The target is a DUF1854 domain-containing protein from Eubacteriales.

Target sequence: MSENVTIDMFEKEAEEMTAMHIISKDDKFESTEGGFVNLTYNGKKYEKVNVVRLFPFTDANKYISIRANDDKAKEIGIIKDLDEMPDSTKKILTKQLDMNYFTPVIKKIYNIKEDYGYAYFSVLTDKGECEFAINMASNAVTKLSDNRLIIMDLDENRFEIRDVNALTMKEKRKLDLFL

Starting minibinder sequence: GRVRRLIRRIEDPVDRRKIEGLAELALFLAERAGINQGSLADDLAFVLENVDDPRVIISDLRRRKAILKEMARGDPNLKEAYRERLERVRERAR

All structures and binding outcomes here are computed predictions, not experimental measurements.

Step 1. The binder's loop residue Asn36 only grazes target Lys143, Leu144 and Ser145. Suppose someone swaps in N36V. Would that be an upgrade for binding?

Prediction: No, a downgrade. Val36 makes no lasting contact with the target. A polar side chain may suit this loop better than a branched, hydrophobic one, so Asn36 stays.

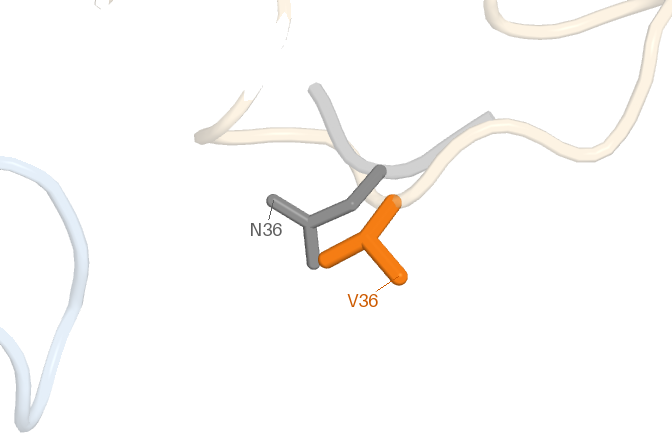
N36V, with the old binder overlaid on the new pose, shows the old side chain in gray and the new in orange; target residues, blue elsewhere, are too distant to draw. The close-ups each come from a single predicted structure, whose polar contacts are dashed; a bond that most other predictions lack is treated as absent in the text.

Step 2. In binder helix 4, Ile67 rests against target Met20, Phe55 and Tyr63. Would the I67M variant outcompete the starting design?

Prediction: No, it would plausibly lose by a wide margin. Met67 keeps those partners and reaches target Ile78, but the salt bridge from binder Glu49 to target Arg158 disappears. The longer, flexible chain may seat the binder differently. Ile67 stays.

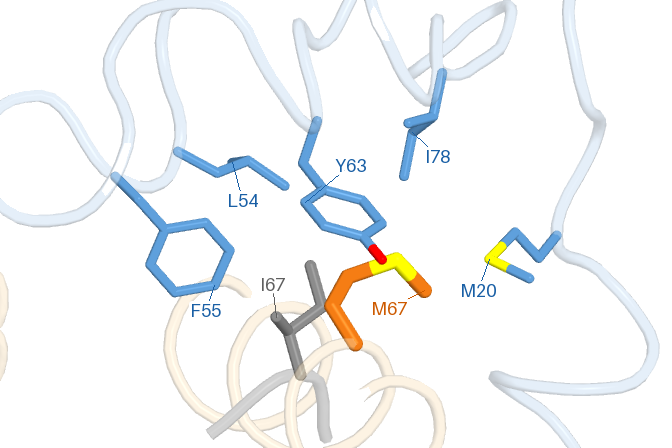
I67M among target Met20, Phe55, Tyr63 and Ile78.

Step 3. In binder helix 3, Asp43 lies against target Phe55, Pro56 and Phe57, hydrogen-bonding to Thr58 and to the backbone of Phe57 and Thr58. Binder Glu49 pairs with target Arg158, near Glu156. Claim: D43W+E49N binds better than the starting design. Agree or disagree?

Prediction: Disagree; it is expected to bind far worse and is dropped. The variant cannot be placed reliably on the target. Bulky tryptophan probably cannot replace aspartate's hydrogen bonds, and asparagine cannot form a salt bridge, but their separate costs are unknown.

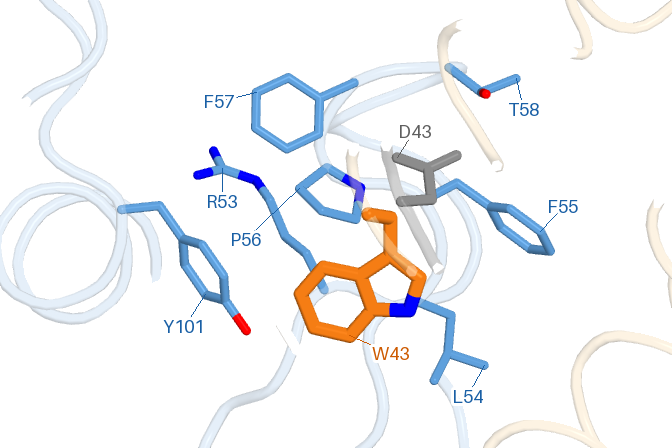
D43W, overlaid on the earlier design's pose, beside target Phe55, Pro56, Phe57 and Thr58.

Step 4. Binder Leu40, in helix 3, touches target Phe55 and makes a backbone hydrogen bond to Thr58. Binder Arg62, in helix 4, lies against target Glu16 and the similarly charged Lys12. Would swapping in L40I+R62Q be an upgrade?

Prediction: Yes, an upgrade, and both substitutions carry forward. Ile40 keeps leucine's contacts. Gln62 still touches target Glu16 and hydrogen-bonds to the backbone of Met9. That bond and reduced repulsion may help, though this step alone cannot separate the substitutions.

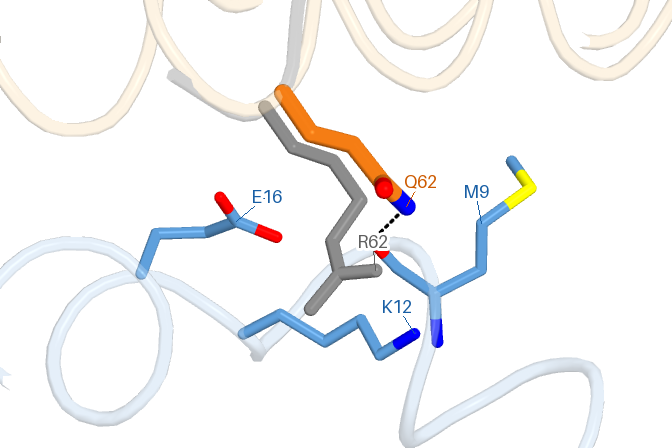
R62Q beside target Met9, Lys12 and Glu16.

Step 5. Binder Lys18, in helix 2, touches target Met9, while the binder's loop residue Ile35 touches target Thr58. Would K18V+I35Y outcompete the best design so far?

Prediction: No, plausibly it would lose, and neither substitution is kept. Both contacts survive and Tyr35 hydrogen-bonds to target Asp59, but binder Lys69 loses its salbridge to target Glu13. Such losses elsewhere may outweigh the gains; either substitution could be responsible.

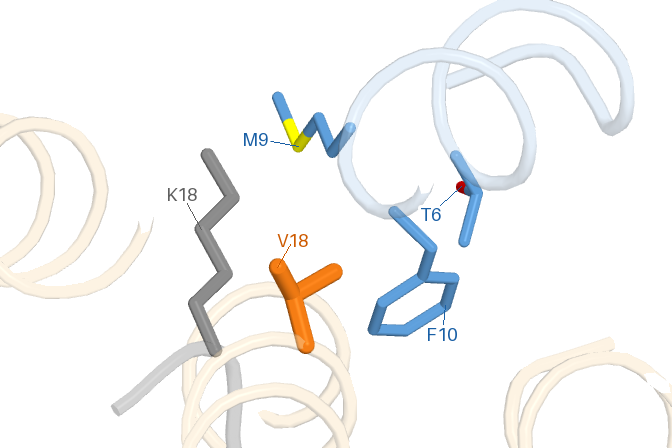
K18V near target Thr6, Met9 and Phe10.

Step 6. Binder Ile40 contacts target Phe55 and, through a backbone hydrogen bond, Thr58. Claim: the I40L variant binds better than the best design so far. Agree or disagree?

Prediction: Disagree; modelled binding is about equal, so Ile40 stays. Leucine makes the same contacts. Because this variant differs from the start only by R62Q, that substitution appears to account for the gain in step 4.

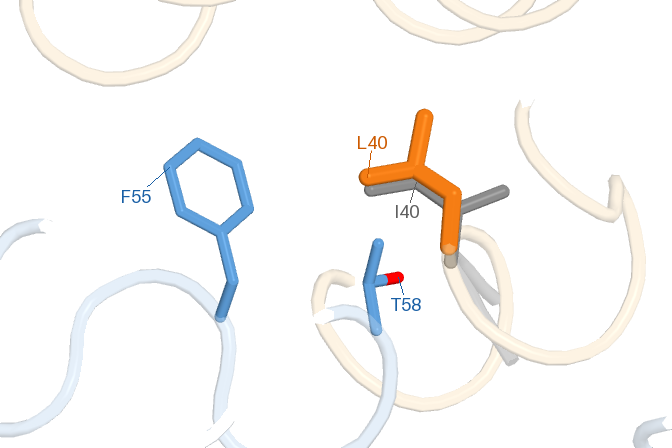
I40L beside target Phe55 and Thr58.

Step 7. Suppose someone swaps in I40S, replacing the binder isoleucine that leans on target Phe55. Would that be an upgrade?

Prediction: No, a downgrade. Ser40 loses target Phe55 and only brushes Thr58, while binder Ser39 loses its hydrogen bond to that threonine. Serine is probably too small and polar to cover the aromatic ring. Ile40 stays.

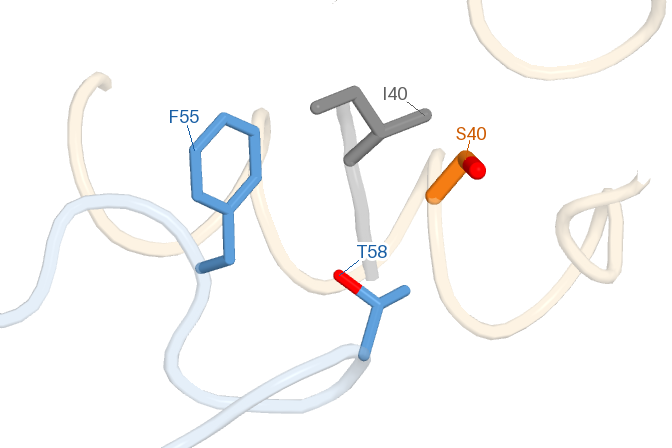
I40S beside target Phe55 and Thr58.

Step 8. Binder Arg63, in helix 4, forms salt bridges with target Glu16 and Glu75 and touches Met20. Binder Arg90, in helix 5, pairs with target Glu11 and touches Ile7. Would R63F+R90A outcompete the best design so far?

Prediction: No, it would plausibly lose badly, and both arginines stay. No dependable bound arrangement emerges. Removing positive partners for the target's glutamates is a likely cause, though neither substitution is tested alone.

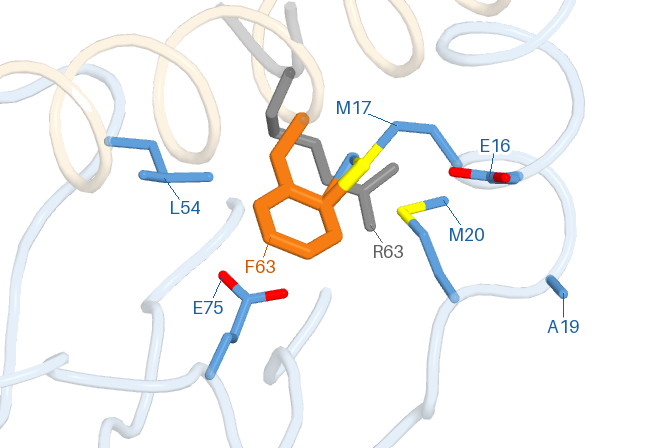
R63F with target Glu16, Met20 and Glu75.

Step 9. Glu70, in binder helix 4, lies against target Met17. Claim: E70A makes a better binder than the best design so far. Agree or disagree?

Prediction: Disagree; computed binding is worse, so Glu70 stays. Ala70 hardly reaches the methionine, suggesting that glutamate's longer chain supplies useful packing.

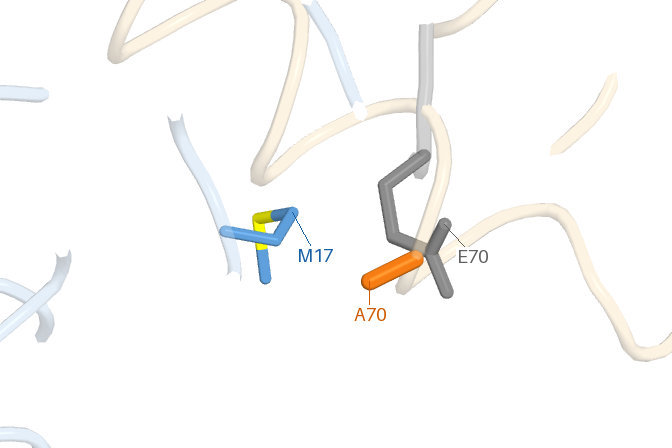
E70A beside target Met17.

Step 10. Binder Ile67 sits among target Met20, Phe55 and Tyr63. Suppose someone swaps in I67V. Would that be an upgrade?

Prediction: No, a downgrade, and Ile67 stays. Valine keeps the aromatic partners but loses Met20. With methionine also faring poorly, this site seems to favor isoleucine's particular size and shape.

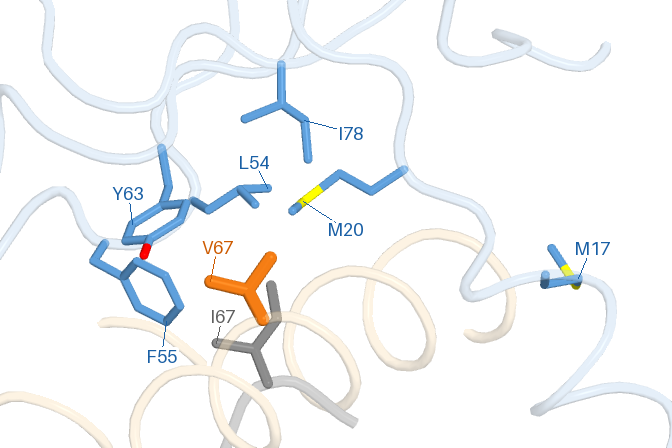
I67V among target Met20, Phe55 and Tyr63.

Step 11. Gly21, in binder helix 2, makes only glancing contact with target Phe10. Would G21A outcompete the best design so far?

Prediction: No, plausibly it would lose, so Gly21 stays. Alanine's contact is just as faint, while binder Lys18 and Leu22 lose target Met9 and binder Leu25 loses target Phe10. The added methyl may keep the helices from settling together.

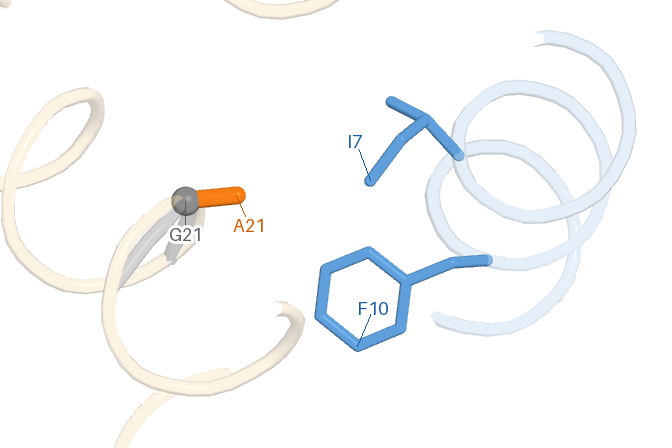
G21A near target Ile7 and Phe10, with the old binder overlaid on the new pose.

Step 12. Binder Ile40 touches target Phe55, and Tyr82, in binder helix 5, hydrogen-bonds to target Glu13. Claim: I40F+Y82F binds better than the best design so far. Agree or disagree?

Prediction: Disagree; it is predicted to bind far worse and is discarded. Phe40 retains isoleucine's contacts, but Phe82 has no stable target partner. The missing hydroxyl, the extra bulk at position 40, or both could be responsible.

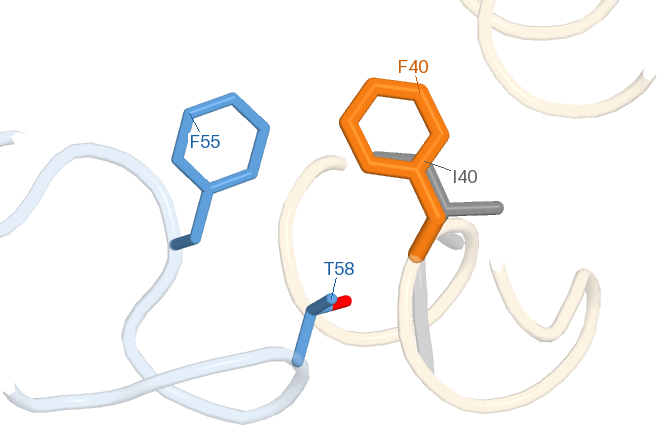
I40F beside target Phe55 and Thr58.

Step 13. Ser39, in binder helix 3, nestles against target Phe57 and hydrogen-bonds to Thr58. Would swapping in S39L be an upgrade?

Prediction: No, a large downgrade. Leu39 still touches Phe57 but loses Thr58 altogether. A small hydroxyl-bearing side chain probably fits this target loop better than a bulky hydrocarbon. Ser39 stays.

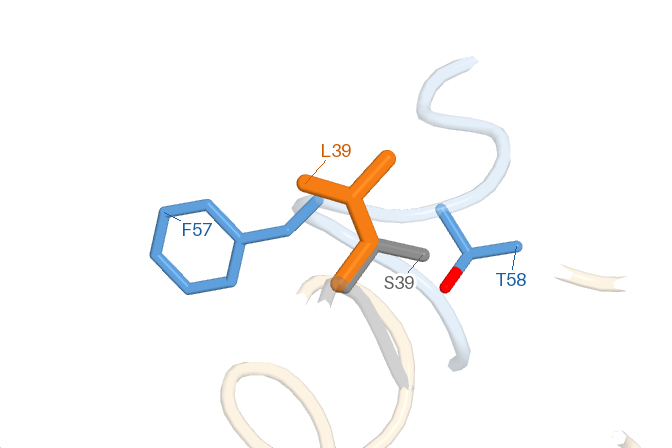
S39L beside target Phe57 and Thr58, with the old binder overlaid on the new pose.

Step 14. Val56, in binder helix 4, has no consistent contact with the target. Would V56R outcompete the best design so far?

Prediction: Yes, plausibly it would, and V56R carries forward. Binder Arg56 and Arg64 now lie near target Arg67, which would ordinarily repel them. The contacts do not explain this gain.

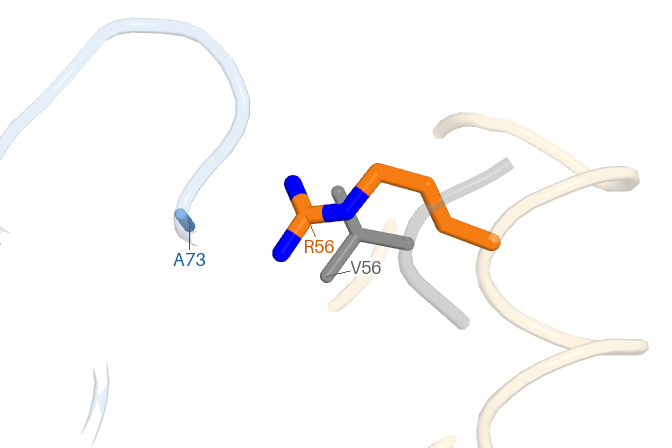
V56R near target Ala73.

Step 15. Asp42, in binder helix 3, touches target Phe57 and Thr142. Claim: the D42E variant binds better than the best design so far. Agree or disagree?

Prediction: Agree, it is expected to bind better and is kept. Glu42 retains target Phe57, trades Thr142 for Leu144 and forms a salt bridge with Arg158. Its extra methylene probably brings the negative charge within reach of that arginine.

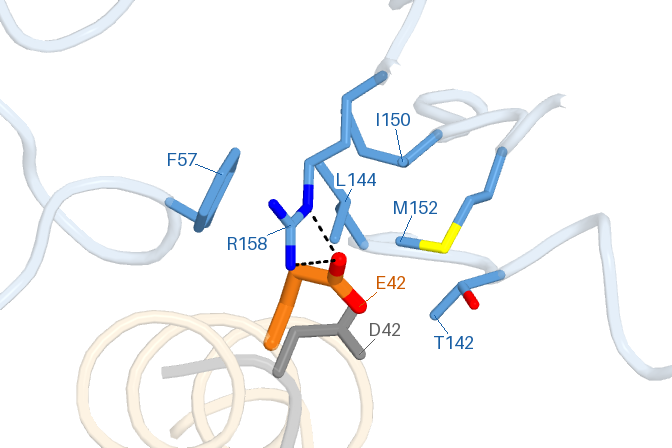
D42E among target Phe57, Thr142, Leu144 and Arg158.

The overall best design carries L40I+D42E+V56R+R62Q and is predicted to bind far better than the start.

Final sequence: GRVRRLIRRIEDPVDRRKIEGLAELALFLAERAGINQGSIAEDLAFVLENVDDPRRIISDLQRRKAILKEMARGDPNLKEAYRERLERVRERAR

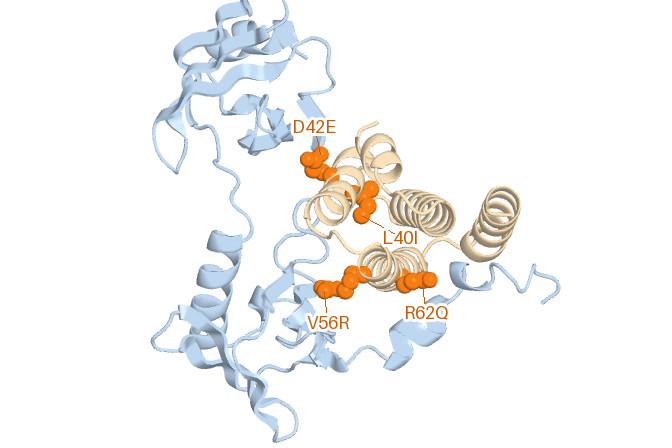
The final complex, with the target pale blue, the binder pale orange and the side chains changed from the start as orange spheres.

The predictions favor a binder that grips the target's Phe55 to Thr58 loop with small hydrogen-bonding residues, Ser39 and Asp43, beside isoleucine or leucine at position 40. They favor isoleucine at binder position 67 for the hydrophobic patch of target Met20, Phe55 and Tyr63, a side chain long enough at 70 to reach target Met17, and glycine at 21 opposite target Phe10.

Among polar binder residues, they favor Glu42 reaching target Arg158, neutral Gln62 beside target Lys12, Asn36 in the loop and, for unclear reasons, Arg56. Binder Arg63, Tyr82 and Arg90 engage the target's glutamates and look worth preserving, although they, like Asp43 and Glu49, are changed only in paired substitutions. The predictions discourage hydrophobic bulk at binder position 39, a small polar residue at 40, reshaping 67, and stripping away the partners of the target's acidic residues.